User: The target is a C2 domain-containing protein from Percomorphaceae.

Target sequence: NQPSIPLISIHLKLSLATLKVFQLYAEGLYGDKWTQTDGSVQVKYGNQIKNTIIISNNNNPKWKETFEFGPISINMKDKLVFSVYDEDTYWNSDLLGKCSFDLHNGKVTDSCMFDYGTFFFSYIVDVMLI

Starting antibody Fv, with heavy (HC) and light (LC) chains each numbered sequentially: VH: EVQLVESGGGLVKPGGSLRLSCAASGYTFSDHLMHWVRQAPGKGLEWIGYISPRNGLPHYNEKFKTRFTISVDKAKNSAYLQMNSLRAEDTAVYYCTRMYGYKSRSTYWGQGTLVTVSS VL: DIQMTQSPSSLSASVGDRVTITCRASEDIDGDLAWYQQKPGKVPKLLIYDASKLQTGVPSRFSGTGSGTDYTLTISSLQPEDVATYFCQQTFSRSRTFGQGTKLEIK

Co-folded model of the target and the binder:
Amino acid sequence: NQPSIPLISIHLKLSLATLKVFQLYAEGLYGDKWTQTDGSVQVKYGNQIKNTIIISNNNNPKWKETFEFGPISINMKDKLVFSVYDEDTYWNSDLLGKCSFDLHNGKVTDSCMFDYGTFFFSYIVDVMLI
Amino acid sequence: EVQLVESGGGLVKPGGSLRLSCAASGYTFSDHLMHWVRQAPGKGLEWIGYISPRNGLPHYNEKFKTRFTISVDKAKNSAYLQMNSLRAEDTAVYYCTRMYGYKSRSTYWGQGTLVTVSS
Amino acid sequence: DIQMTQSPSSLSASVGDRVTITCRASEDIDGDLAWYQQKPGKVPKLLIYDASKLQTGVPSRFSGTGSGTDYTLTISSLQPEDVATYFCQQTFSRSRTFGQGTKLEIK
Repeated sequence: NQPSIPLISIHLKLSLATLKVFQLYAEGLYGDKWTQTDGSVQVKYGNQIKNTIIISNNNNPKWKETFEFGPISINMKDKLVFSVYDEDTYWNSDLLGKCSFDLHNGKVTDSCMFDYGTFFFSYIVDVMLI
Repeated sequence: EVQLVESGGGLVKPGGSLRLSCAASGYTFSDHLMHWVRQAPGKGLEWIGYISPRNGLPHYNEKFKTRFTISVDKAKNSAYLQMNSLRAEDTAVYYCTRMYGYKSRSTYWGQGTLVTVSS
Repeated sequence: DIQMTQSPSSLSASVGDRVTITCRASEDIDGDLAWYQQKPGKVPKLLIYDASKLQTGVPSRFSGTGSGTDYTLTISSLQPEDVATYFCQQTFSRSRTFGQGTKLEIK
């Protein structure tokens, strides 16, 4: 019982790429204040949004998540956007900082400074032509 | 009170170099980015770059990246703009500024220092 | 770097007029846009942040709208003290680029 398949049209989307985001951490989120941060990170690429867990009571959190976005367009027109929050018990999140980056093929490690503290990240883009 | 005071402007010939200074007071210097912005006479604002005083790392407008260097001296609460290979189009008033952020909406600008690049 | 294009470059209007200034970003800036007012001989003053939020002390005749790449500053009823050059600035990327400015004059 074999279907008759006319010539399979393979639309080579010229752009098969994967995006992996990892090594998310921050330092000095509240500077020299005595209140501790309940920190989380939102990572956005295109229409995809991923969130870390909340690390409670830590002004220098290191998030263990690795996020995979893919497949993504090889033209990489969207920005990789990080938003770092101080979460509250009532869902009253305070945005501590936001930054955006163009993607580049390969591995990138970079950072951005907020009013208080600095956020660090790495990502890898692997581009595959089929 | 927050004060930003630029200095080091003056007349310089094309191809020359000049270092501008920005002395900051009235706040914890390491807590806020310091930006450099210029304005040619009768023209608009042009963002040059910023520096984090905490870690000394700058970020530049691509236009200036090869000729201008931003640095800090934490002991003196000061930021600097080193400008090399100056051209006539670099004639402008140069400001240091503490721009608003997500946690603080206050902005502070110095009075600016004039740089004139002319034969 | 993200380029910001303002329109018009200059404009003249009468007291009481509704004035509209536009700012277009070369790419989506997610509403991270500020508007500044610079009166002659003065340093710039923040009017609007996050595209639409009025800074403390700014008169309510100023408002901001927009999303994506297109943003608008509106003065609902122009006053003589509003003579100034107006700048937009994107704050989405680490490069905090300005538009080229719009000079507003009274007829």

Advisor: All the structures and binding outcomes discussed here come from computation, not from measurement.

User: Would you expect HC D31N+G101S to help this binder engage the target?

Advisor: Yes, it is predicted to help. In CDR-H1, HC N31 rests against target Y116 just as the aspartate did, but without the negative charge. In CDR-H3, HC G101 only grazed target D115, whereas serine offers that carboxylate a hydrogen bond. HC H32 and the backbone of HC L33 also gain hydrogen bonds to D115, while LC F92 loses contact with target K79.

The fuller engagement of D115 may explain the gain, though neither substitution can be credited alone. This variant becomes the working design.

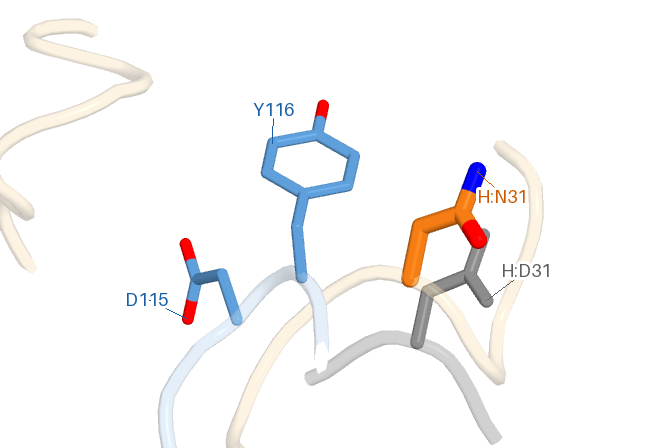
HC D31N is shown near target D115 and Y116, with the old side chain gray, the new one orange and the target's residues blue. Only one of the repeated predictions is pictured each time, with dashes for its possible hydrogen bonds; only those that persist from model to model count as bonds in the text.

User: Does the LC R94D variant enhance binding to the target?

Advisor: No, predicted binding falls sharply. LC R94, in CDR-L3, lies against target F101, forms a salt bridge with target D110 and hydrogen-bonds to the backbone of target S111. With aspartate there, the binder has no reliable modelled placement. A short, negative side chain probably cannot replace those interactions and may repel D110. The working design keeps its arginine.

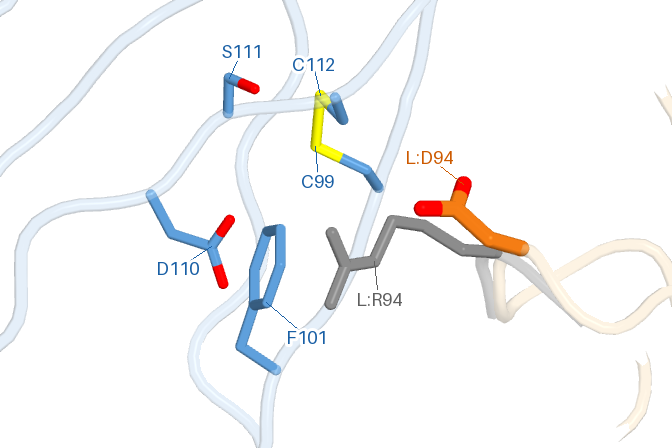
LC R94D is shown with target F101, D110 and S111.

User: Assess whether HC K103L is likely to gain or lose affinity for the target.

Advisor: Likely neither, as predicted affinity holds. HC K103, in CDR-H3, forms a salt bridge with target D94 and leans on target L96 and Y116. Leucine gives up the bridge, keeps the other contacts and adds target Y30, while LC F92 returns to target K79. Extra nonpolar contact may offset the lost charge pair, or that pair may matter little. The substitution is not carried forward.

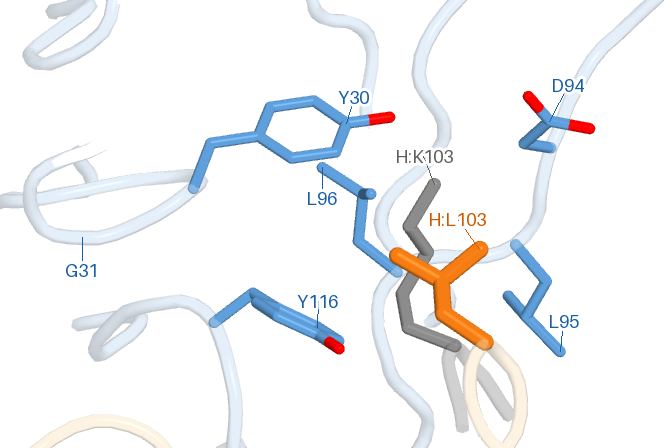
HC K103L is shown with target Y30, D94, L96 and Y116.

User: Would you expect LC R94H to improve engagement?

Advisor: No, it should hinder engagement severely. The arginine's contacts with target F101, D110 and S111 give way to a complex that cannot be modelled with confidence. Histidine can donate hydrogen bonds, but it is shorter and mostly neutral at physiological pH. Since it fares poorly without being acidic, the site seems to need arginine's reach and charge, beyond simply avoiding repulsion. The working design stands.

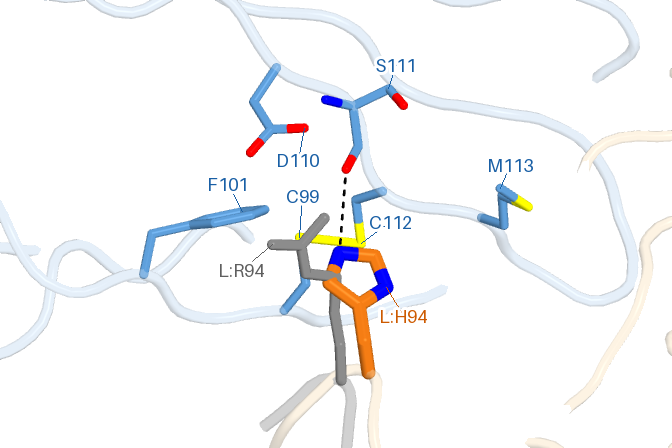
LC R94H is shown beside target F101, D110 and S111.

User: Does HC Y50D + LC R94L enhance binding?

Advisor: No, it greatly reduces predicted binding. HC Y50, in CDR-H2, normally sits against target M113, and aspartate puts a charge beside that nonpolar side chain. Leucine at LC 94 might suit target F101, but it cannot pair with D110 or donate a side-chain hydrogen bond to S111. No dependable binding arrangement emerges, and either substitution could be responsible. Both are dropped.

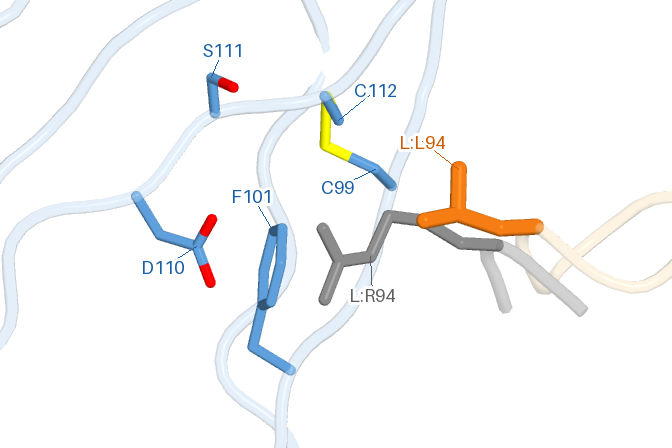
LC R94L is shown with target F101, D110 and S111.

User: Is HC P58S likely to gain or lose affinity?

Advisor: It is predicted to gain a great deal. The residue at HC 58, in CDR-H2, only brushes target M113, whether proline or serine. LC F92 regains target K79, but it also did so with HC K103L, to no net benefit. The contacts therefore do not explain the size of the gain. Removing proline's backbone constraint may let the loop settle more comfortably, though that is conjecture. HC P58S joins the working design.

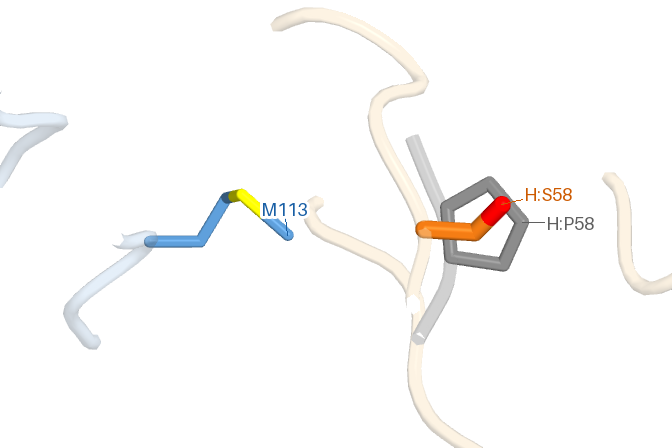
HC P58S is shown near target M113.

User: Would you expect HC S101T+Y102L to help the binder engage?

Advisor: No, it should hinder engagement. Threonine at HC 101 preserves the serine's hydrogen bond and packing with target D115. HC Y102 lies across L95, G97 and K98 on a target strand, and leucine keeps L95 and G97 but no longer reaches K98. A flat aromatic ring may cover this stretch better than a shorter, branched side chain, although threonine's added methyl could also contribute to the loss. Neither is kept.

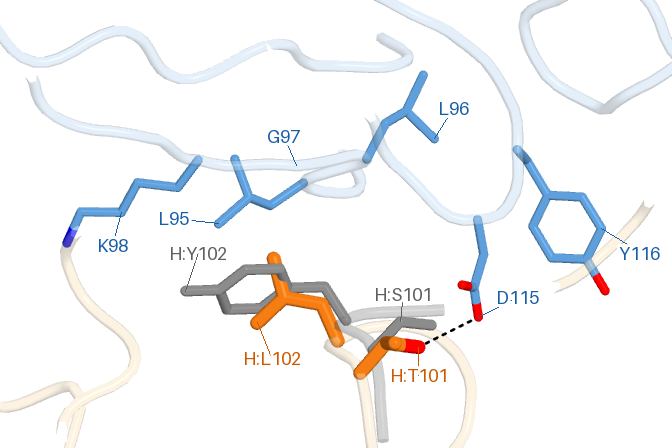
HC S101T+Y102L is shown with target L95, G97, K98 and D115.

User: Does HC M34I + LC S93T enhance binding?

Advisor: Yes, it enhances predicted binding. HC 34, in CDR-H1, has no persistent target contact as either methionine or isoleucine, so any effect there is presumably indirect. In CDR-L3, LC S93 only skims target S100, while threonine packs against target K79. Its methyl group could suit the hydrocarbon part of that lysine, but the two substitutions are not assessed separately. Both enter the working design.

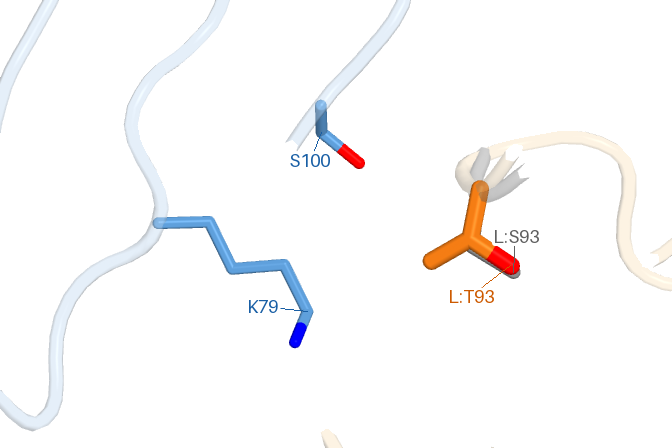
LC S93T is shown with target K79 and S100.

User: Assess whether HC S101M is likely to gain or lose affinity.

Advisor: Likely neither, with computed affinity about level. Methionine still touches target D115 but lacks the hydroxyl that made serine's hydrogen bond. Meanwhile, HC S104 picks up both packing and a hydrogen bond with D115. This suggests that a neighbor in the loop can take over, so the bond need not come from HC 101. The working design retains serine.

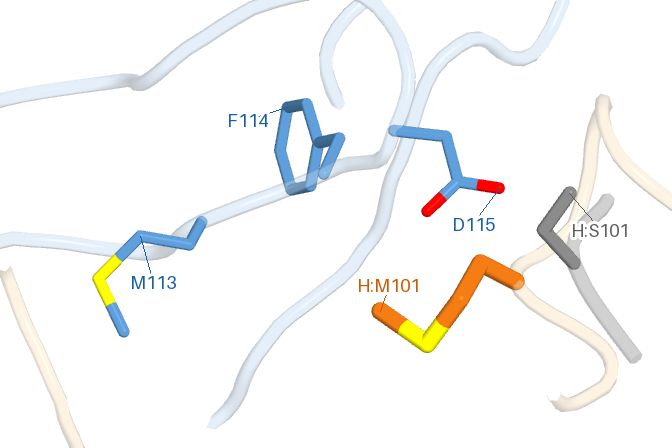
HC S101M is shown with target M113, F114 and D115.

User: Would you expect HC N31H to help?

Advisor: No, predicted engagement seems essentially unaffected. In the current working design, HC N31 makes only glancing contact with target D115. Histidine instead sets its ring against target Y30 and Y116. The added aromatic contact brings no clear benefit, perhaps because this position contributes little to the interface. Asparagine stays.

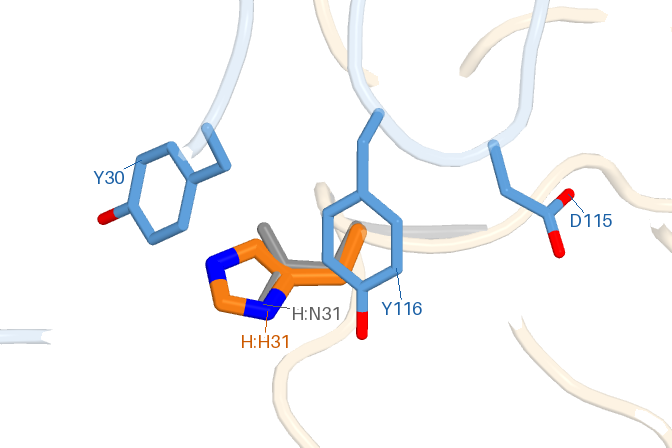
HC N31H is shown with target Y30, D115 and Y116.

User: Does HC Y50D+S52Y enhance binding?

Advisor: No, it is expected to weaken binding drastically. HC Y50 and S52 both pack against target M113 from CDR-H2, and the variant has no trustworthy modelled position on the target. Aspartate replaces a ring that suits methionine, while tyrosine may crowd a space that fits serine. Both variants carrying HC Y50D fare badly, which casts suspicion on it, but each includes another substitution. The working design is unchanged.

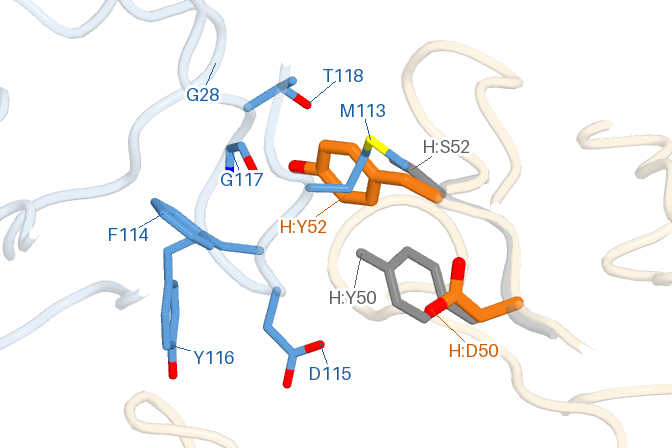
HC Y50D+S52Y is laid onto the earlier design's pose, near target M113, F114 and D115.

User: Is LC T93P likely to gain or lose affinity?

Advisor: It is predicted to lose a great deal. LC T93 packs against target K79, whereas proline contacts target C99 and S100. Its neighbor LC F92 also gains C99, but loses K79 and its backbone hydrogen bond to S100. Proline restricts the backbone, and it probably bends CDR-L3 away from the shape that pairs with this target strand. The new packing does not appear to compensate, so threonine stays.

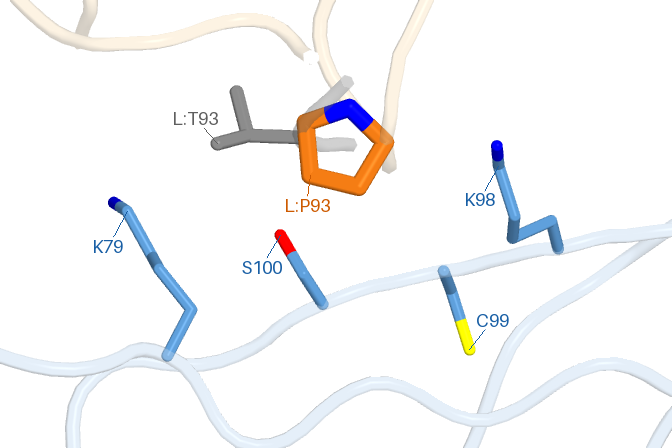
LC T93P is shown with target K79, C99 and S100.

User: Would you expect HC Y50W+Y102W to help engagement?

Advisor: No, it should hinder engagement badly. HC Y50 meets target M113, and HC Y102 covers target L95, G97 and K98. With tryptophan at both positions, the binder cannot be placed with confidence. Both remain aromatic, so the larger ring may be too bulky at one site or both, though the pair does not reveal which. The working design keeps its tyrosines.

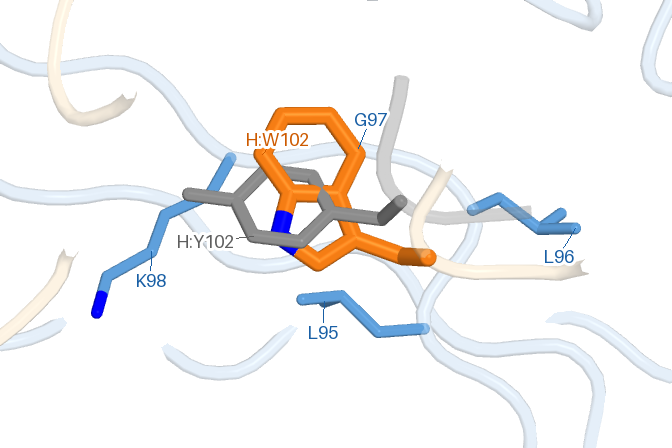
HC Y102W is shown with target L95, L96, G97 and K98.

User: Does HC Y102F enhance binding?

Advisor: No, predicted binding is about the same. Phenylalanine retains the tyrosine's contacts with target L95, G97 and K98 and also touches L96. The ring therefore seems to do the work, with the hydroxyl dispensable. The substitution is not adopted.

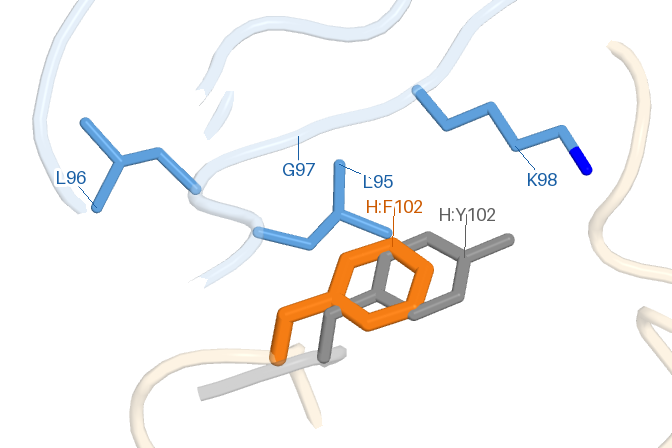
HC Y102F is shown beside target L95, L96, G97 and K98.

User: Which design comes out best overall?

Advisor: The best carries HC D31N+M34I+P58S+G101S and LC S93T. It is predicted to bind far better than the starting design, with a confidently modelled interface.

Final sequence: VH: EVQLVESGGGLVKPGGSLRLSCAASGYTFSNHLIHWVRQAPGKGLEWIGYISPRNGLSHYNEKFKTRFTISVDKAKNSAYLQMNSLRAEDTAVYYCTRMYSYKSRSTYWGQGTLVTVSS VL: DIQMTQSPSSLSASVGDRVTITCRASEDIDGDLAWYQQKPGKVPKLLIYDASKLQTGVPSRFSGTGSGTDYTLTISSLQPEDVATYFCQQTFTRSRTFGQGTKLEIK

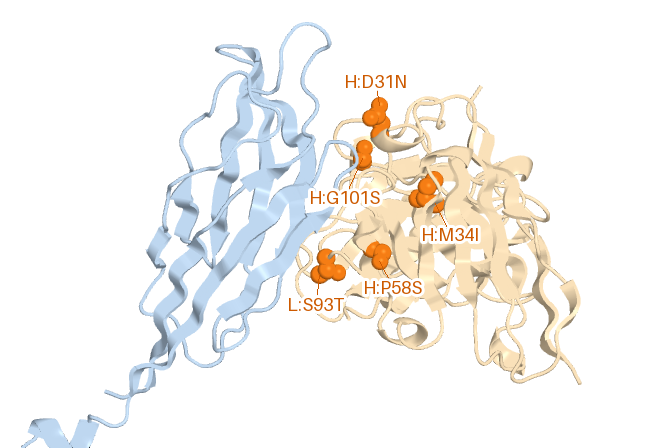
The whole final complex is shown with the target pale blue, the binder pale orange and the side chains that differ from the start as orange spheres.

User: What does this target want from a binder?

Advisor: On the light chain, the predictions favor arginine at LC 94, spanning target F101, D110, S111 and C112. Every variant replacing it does far worse. They also favor a CDR-L3 backbone that lets LC F92 hydrogen-bond to target S100, with threonine at LC 93 beside target K79. Acidic LC E27 pairs with K79, and LC D30 and D32 with target K98, though these positions are not varied.

On the heavy chain, target D115 is met by hydrogen bonds from HC H32, the HC L33 backbone and a CDR-H3 donor such as HC S101. Target M113 is surrounded by HC L33, Y50, S52 and L57. The predictions favor tyrosine or phenylalanine at HC 102, over the target's L95 to K98 stretch, and serine over proline at HC 58. HC 31, 101 and 103 tolerate some change.

They argue against proline at LC 93 and against giving up the arginine at LC 94. On the weaker evidence of paired substitutions, they also discourage an acid or extra bulk around target M113, and leucine or tryptophan at HC 102.